Reshaping a nanobody against a limpet CARD protein

The nanobody covers a mostly helical surface of a CARD domain-containing protein from Patella caerulea. Aromatic and aliphatic side chains form a patch there, flanked by charged residues and the target's amino terminus.

Target sequence: MGRMQDGHYDIWRRYCEKLKEDFKGNVDNLVCALFADGIITDEDKAQTEKRQASEGNLKATSYLIDILFFRGNNVLPRIIQVLKRCEHNHWADILDRDVNALLNH

Starting nanobody sequence: QVQLQESGGGLVQPGGSLRLSCAASGFTFSDYFMSWVRQAPGEGREWVSTISYGDGSTYYADSVKGRFTIARDNVKNTLYLLMDSLKSDDTAVYYCARFAPGGRGFDYWGQGTQVTVSS

Here is the predicted structure of the unmutated complex.
Amino acid sequence: MGRMQDGHYDIWRRYCEKLKEDFKGNVDNLVCALFADGIITDEDKAQTEKRQASEGNLKATSYLIDILFFRGNNVLPRIIQVLKRCEHNHWADILDRDVNALLNH
Amino acid sequence: QVQLQESGGGLVQPGGSLRLSCAASGFTFSDYFMSWVRQAPGEGREWVSTISYGDGSTYYADSVKGRFTIARDNVKNTLYLLMDSLKSDDTAVYYCARFAPGGRGFDYWGQGTQVTVSS
């Protein structure tokens, strides 16, 4: 595992605040999907759910977005596939476009 | 004003151990993800480890997993890196860095502490 590669890191960082707002009502579904694909661990899931219960959806979503920076050098494409599966196609399309733009630099 | 000050570096033989400390001031330490990042001579910065805010989860680069332990003391506002089974490849300047919430990246850095592993 590692930190997101620099190009992917910049993409994820660019959208963090908007992702936090857009997913605060869906954090539980996103956590389950990321866990099912092995992107986050049991502990990551438990910590996110604990914060949801004690600090609310916005804080839990922020926590989840922040830990994803450290879930693999090539984790962003895997996150994009989870977003497609969860029917968050708007975000999947935005992120996929920006990832593909790095390849065509 | 945010300040991060590393200490505990030094010269150590392969297989040895060191404990690095980072004293934090000027912000609410317990609200931030904190990280160790290292830089070997002539190389770019390499992320080593992160600990989430509060008493949260720990994350490690594959190169140090099982050998290094990150910890925080939110009462003393201090970040730690316990380094065991040190190798020559661990020789670097080690930086303490604050990771801004919401993925804004490493916004404040310490001055670094030199770790040298040689026989």

All structures and binding changes here are computed rather than measured, reflecting how a structure prediction model rates each variant's interface. Numbering runs sequentially along each chain and follows no antibody scheme.

At the start, binder Phe33 in CDR1, the first binding loop, rests against target Tyr63, Asp66, Ile67 and Phe70. Binder Trp47 in the framework, Thr50 and Tyr59 in CDR2, and Phe99 in CDR3 also meet target Phe70. Each variant is made from and compared with the baseline, the best design so far.

What happens on swapping binder tyrosine 53 to phenylalanine, proline 101 to glutamate and glycine 102 to glutamate?

Prediction: Binding is expected to be weaker, so the baseline stays. Binder Tyr53 in CDR2 lies against target Arg51 and Tyr63, while the two CDR3 residues graze target Asp66 and Cys16. The variant has no reliable pose. Added negative charge near target Asp66 may be unfavorable, but the swaps cannot be judged separately.

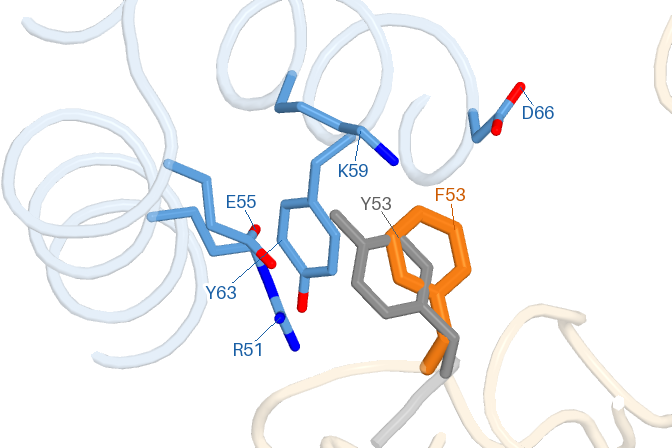
Tyrosine 53 to phenylalanine is overlaid on the baseline pose, with the old side chain gray, the new one orange and target residues, including Arg51 and Tyr63, blue. These views use one predicted model apiece and draw its polar contacts as dashes; only those that persist from model to model count as bonds in the text.

How does the binder respond to threonine 50 to alanine with glycine 102 to alanine?

Prediction: Modelled affinity is lower, and neither swap is kept. Binder Thr50 touches target Phe70, and binder Gly102 only brushes target Cys16. Trimming the first could lose packing, and a methyl on the second could restrict the loop, but the variant's placement is too uncertain to tell.

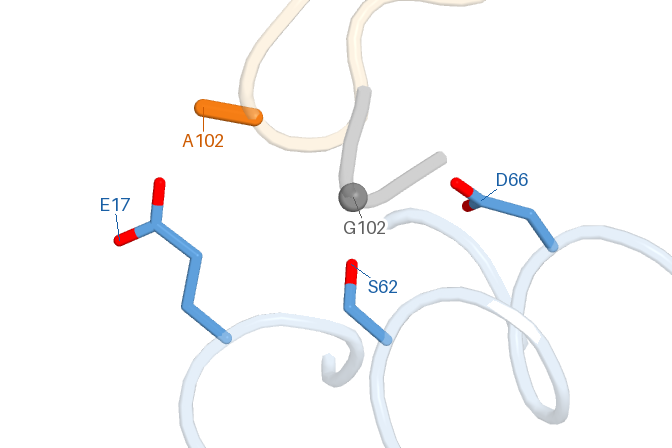
Glycine 102 to alanine is drawn on the baseline pose near target Glu17, Ser62 and Asp66.

What follows from glycine 103 to proline and arginine 104 to leucine in CDR3?

Prediction: This variant is predicted to bind worse and is set aside. Both original residues skim target Arg13, with binder Gly103 also near target Cyst16's helix position. Such light contacts explain little, and no dependable pose emerges. Proline may constrain the loop unfavorably.

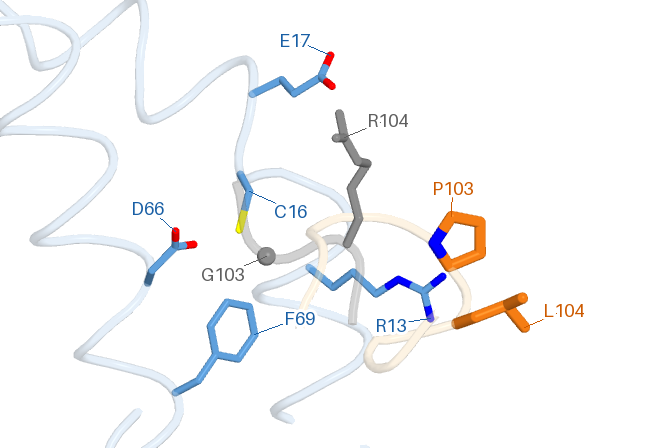
Glycine 103 to proline and arginine 104 to leucine appear on the baseline pose beside target Arg13 and Cys16.

What does serine 57 to asparagine do in CDR2?

Prediction: The swap is expected to enhance affinity, and Asn57 joins the baseline. Binder Ser57 hydrogen bonds to target Tyr63, whereas asparagine bonds to target Asp44. Its longer side chain carries an amide that can donate to a carboxylate, plausibly a better partnership at this acidic edge.

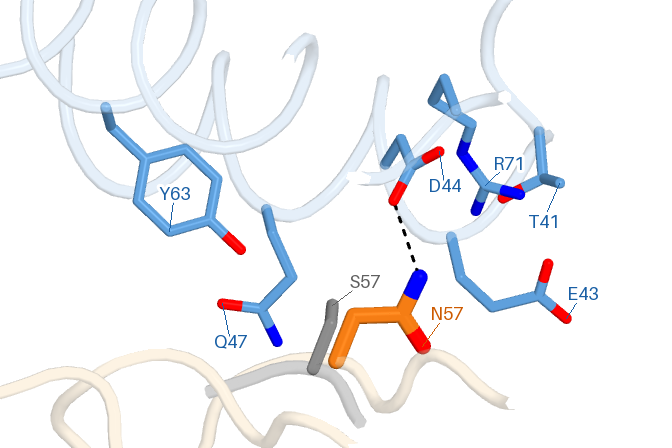
Serine 57 to asparagine is shown with target Glu43, Asp44 and Tyr63.

How does tyrosine 53 to phenylalanine fare on its own?

Prediction: Computed affinity is much lower, so tyrosine stays. In this baseline, binder Tyr53 hydrogen bonds to target Glu55, besides lying against Arg51 and Tyr63 and making a backbone hydrogen bond with Arg51. Phenylalanine keeps the ring but lacks the hydroxyl, and the variant cannot be placed with confidence. This suggests that the polar tip matters, probably through its bond to target Glu55.

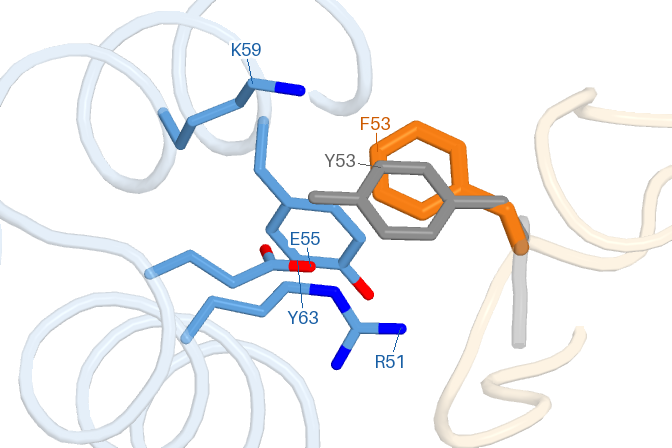
Tyrosine 53 to phenylalanine is laid onto the baseline pose among target Arg51, Glu55 and Tyr63.

What is the effect of glycine 102 to serine in CDR3?

Prediction: There is a large predicted loss, and the baseline holds. Binder Gly102 now makes a backbone hydrogen bond to target Asp66, while the serine variant finds no convincing pose. Glycine allows backbone angles that other residues resist, so this particular version of the loop may depend on that freedom.

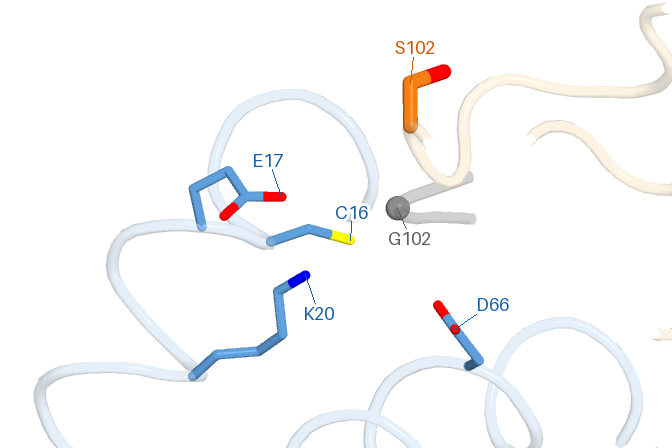
Glycine 102 to serine is overlaid on the baseline pose near target Glu17, Lys20 and Asp66.

What if the binder combines glycine 56 to glutamine, phenylalanine 99 to lysine and glycine 103 to tyrosine?

Prediction: Binding is expected to be far weaker, and all three are dropped. Binder Gly56 in CDR2 grazes target Gln47, Arg51 and Tyr63. Binder Phe99 nestles against target Tyr9, Phe69 and Phe70, and binder Gly103 has a backbone hydrogen bond to that tyrosine. Putting a charge among aromatic rings is a likely cost, although three swaps and no trustworthy pose leave the cause open.

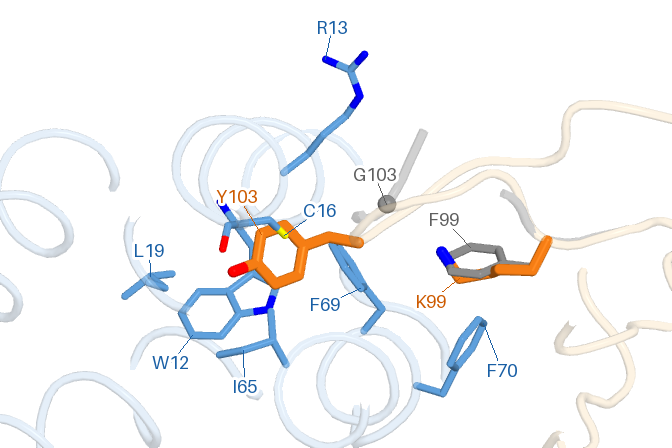
Glycine 103 to tyrosine and phenylalanine 99 to lysine appear on the baseline pose with target Arg13, Phe69 and Phe70.

What comes of arginine 104 to glycine in CDR3?

Prediction: Modelled affinity is about the same, so the baseline is unchanged. Binder Arg104 lightly touches target Tyr9 and Arg13. Glycine keeps only the faint Arg13 contact, while binder Phe99 picks up packing against target Asp66. The long, charged side chain appears to contribute little.

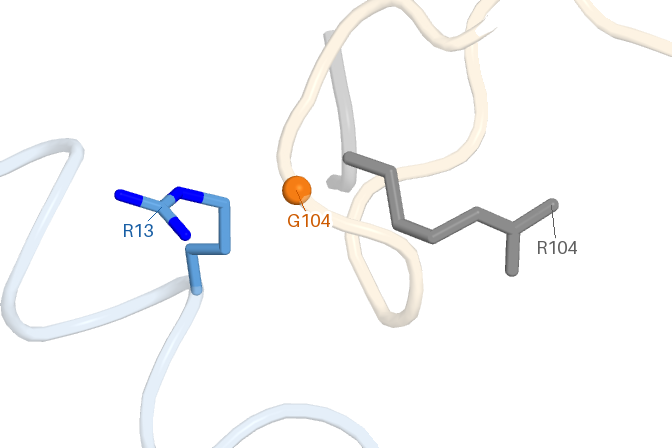
Arginine 104 to glycine is shown beside target Arg13.

How does phenylalanine 99 to tryptophan fare together with arginine 104 to glycine?

Prediction: The pair brings a predicted gain and becomes the baseline. Binder Trp99 meets the same target residues as phenylalanine, namely Tyr9, Phe69 and Phe70, and binder position 104 still just brushes target Tyr9 and Arg13. Since the glycine swap alone changes little, tryptophan probably supplies the gain, perhaps because its broader ring covers the aromatic patch more fully.

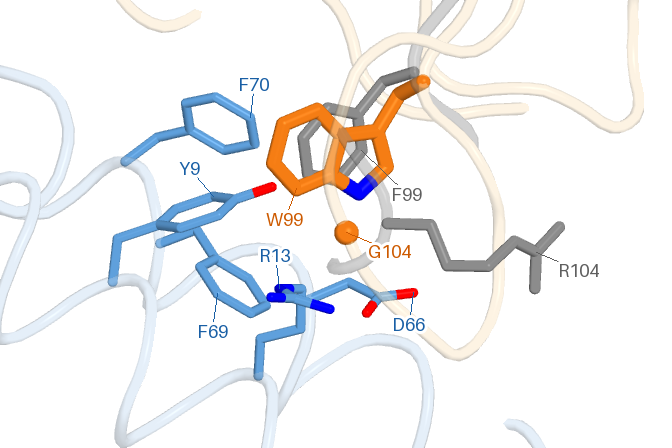
Phenylalanine 99 to tryptophan and arginine 104 to glycine are shown with target Tyr9, Arg13, Phe69 and Phe70.

What does tryptophan 99 to tyrosine do at the same site?

Prediction: The variant is predicted to bind much worse, so Trp99 remains. Its packing against target Tyr9, Phe69 and Phe70 gives way to an uncertain pose. Size alone seems an unlikely reason, because phenylalanine also fits here. Tyrosine's hydroxyl may land somewhere with no suitable polar partner.

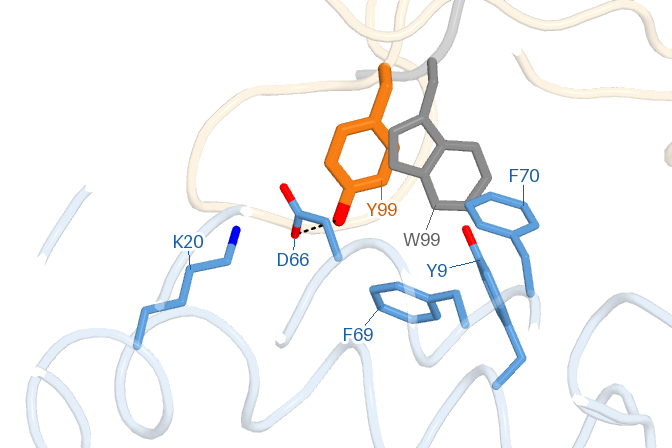
Tryptophan 99 to tyrosine is shown among target Tyr9, Asp66, Phe69 and Phe70.

What happens with glycine 56 to serine in CDR2?

Prediction: This swap is expected to reduce affinity sharply and is not kept. Binder Gly56 makes only glancing contact with target Gln47 and Arg51, and the variant lacks a reliable pose. The contacts do not explain so large an effect, but the loop may need glycine's flexibility or small size.

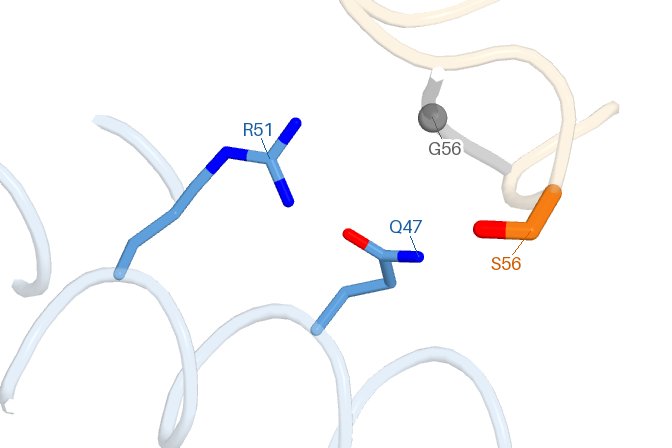
Glycine 56 to serine is drawn on the baseline pose beside target Gln47 and Arg51.

How does the binder respond to threonine 50 to leucine, tyrosine 53 to arginine and glycine 103 to threonine?

Prediction: Computed binding is far weaker, leaving the baseline in place. Binder Thr50 touches target Phe70, binder Tyr53 hydrogen bonds to target Arg51 and Glu55, and binder Gly103 skims target Arg13 and Cys16. The variant's contacts cannot be assigned confidently. Arginine could repel target Arg51 and leucine could crowd target Phe70, but neither effect is isolated.

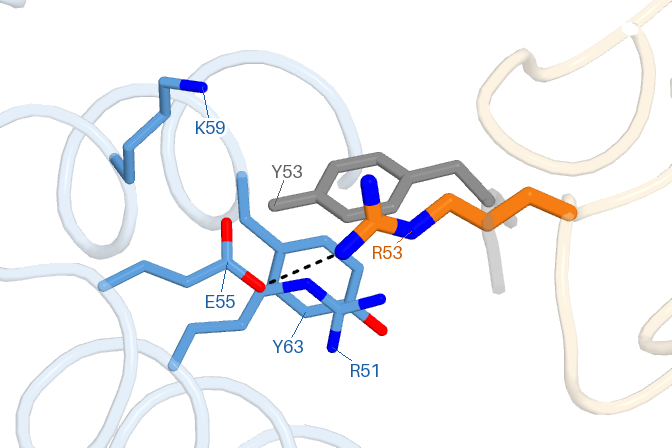
Tyrosine 53 to arginine is shown with target Arg51, Glu55, Lys59 and Tyr63.

What follows from phenylalanine 33 to valine in CDR1 with serine 52 to glutamate in CDR2?

Prediction: The predicted loss is large, and both swaps are discarded. The original residues share target Tyr63: binder Ser52 hydrogen bonds to it, while binder Phe33 covers it along with target Asp66, Ile67 and Phe70. No settled pose emerges for the variant. Valine probably covers less of this patch, and glutamate may be too long or too charged for serine's place.

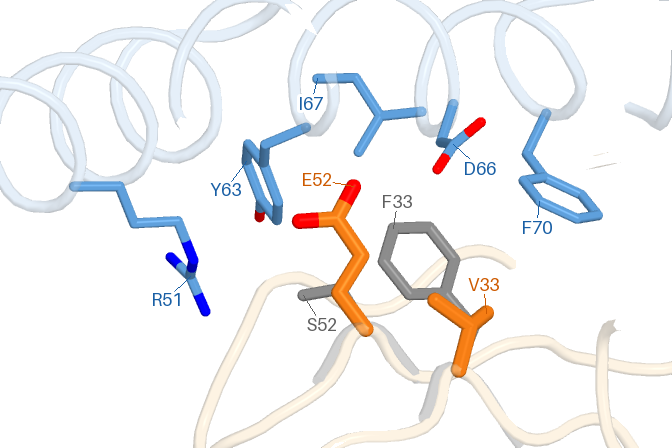
Phenylalanine 33 to valine and serine 52 to glutamate appear on the baseline pose near target Tyr63, Ile67 and Phe70.

What if CDR3 takes alanine 100 to serine, glycine 102 to serine and glycine 103 to leucine?

Prediction: Modelled affinity is higher, and all three enter the baseline. Binder position 100 has no steady target contact before or after. Light contacts narrow from target Cys16, Glu17 and Lys20 to just Glu17 for binder Ser102, and from target Arg13 and Cys16 to just Arg13 for binder Leu103.

The new contacts lie nearby, where binder Trp99 now meets target Asp66 and binder Pro101 gains a backbone hydrogen bond to target Lys20. The swaps may therefore act together by reshaping the loop. Ser102 alone gives a large predicted loss in an earlier baseline, so its effect seems to depend on its neighbors.

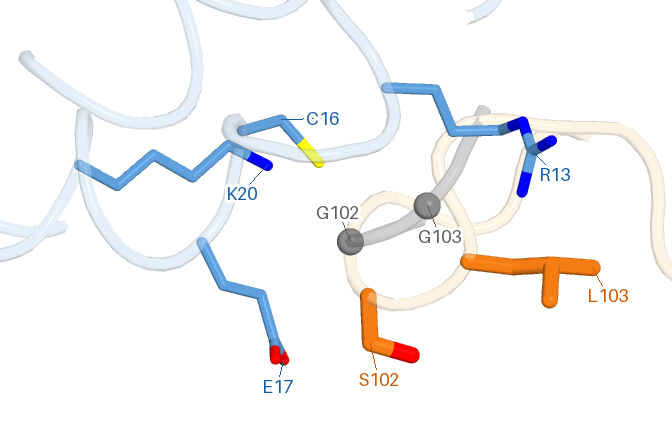
Glycine 103 to leucine and glycine 102 to serine are shown with target Arg13, Cys16, Glu17 and Lys20.

What comes of proline 101 to lysine with serine 102 to tyrosine in CDR3?

Prediction: Affinity is expected to be much lower, so neither is retained. Binder Pro101's backbone bond to target Lys20 disappears. The new lysine merely grazes target Lys20, Ser62 and Asp66, and the tyrosine brushes target Cys16, Glu17, Lys20 and Lys59. Binder Gly104 also loses a backbone bond to target Tyr9, and binder Tyr59 its packing against target Asp44, suggesting a disturbance beyond the swapped positions.

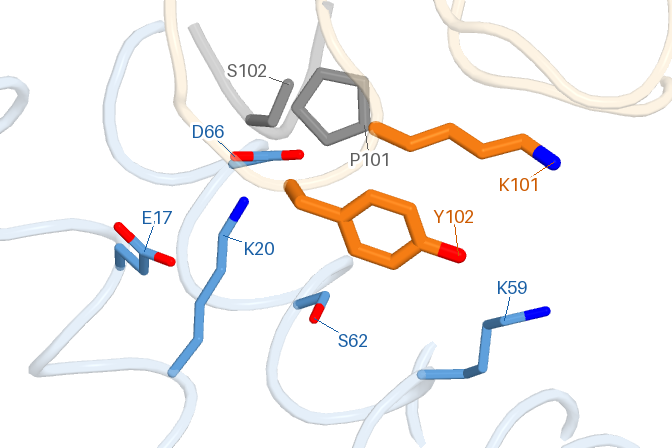
Proline 101 to lysine and serine 102 to tyrosine are shown near target Glu17, Lys20 and Asp66.

What is the effect of asparagine 57 to aspartate in CDR2?

Prediction: The variant is predicted to bind far worse, and Asn57 stays. This binder residue rests against target Glu43 and hydrogen bonds to its backbone and to target Asp44. The aspartate variant has no dependable pose. Although similar in shape, aspartate lacks the amide donor and brings negative charge toward two acidic residues, a likely source of repulsion.

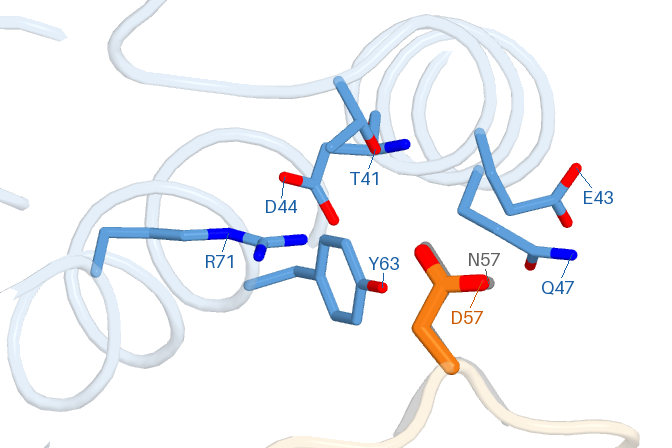
Asparagine 57 to aspartate is shown beside target Glu43, Asp44 and Arg71.

The best design overall carries serine 57 to asparagine, phenylalanine 99 to tryptophan, alanine 100 to serine, glycine 102 to serine, glycine 103 to leucine and arginine 104 to glycine. Its interface is modelled with confidence, and its predicted binding is far stronger than that of the starting nanobody.

Final nanobody sequence: QVQLQESGGGLVQPGGSLRLSCAASGFTFSDYFMSWVRQAPGEGREWVSTISYGDGNTYYADSVKGRFTIARDNVKNTLYLLMDSLKSDDTAVYYCARWSPSLGGFDYWGQGTQVTVSS

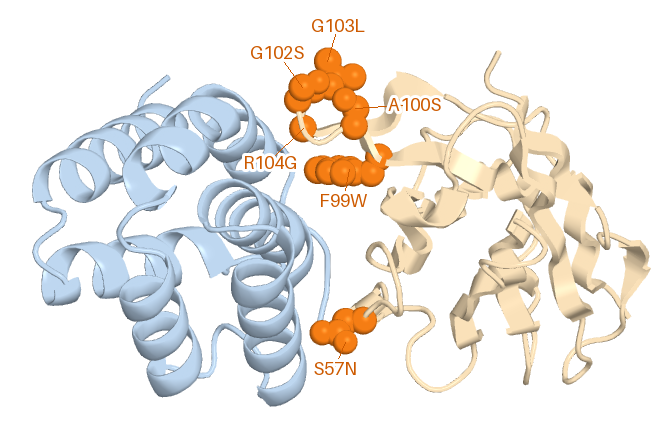
The whole final complex shows the target in pale blue and the binder in pale orange, with side chains that differ from the start as orange spheres.

Against this target, the predictions favor aromatic coverage around target Phe70, supplied by binder Phe33, Trp47, Tyr59 and Trp99, with Thr50 alongside. Around that core they favor neutral hydrogen-bonding groups: binder Ser52 for target Tyr63, binder Tyr53 for target Arg51 and Glu55, and binder Asn57 for target Glu43 and Asp44. CDR3 is best judged as a whole, with binder Pro101 and Gly104 making backbone bonds to target Lys20 and Tyr9.

In the binder, the predictions argue against removing the hydroxyl at position 53, or placing serine at 56, aspartate at 57 or tyrosine at 99. Shrinking Phe33 and adding charge at 52, 53, 99 or 101 also look unfavorable, though that evidence comes only from combined swaps.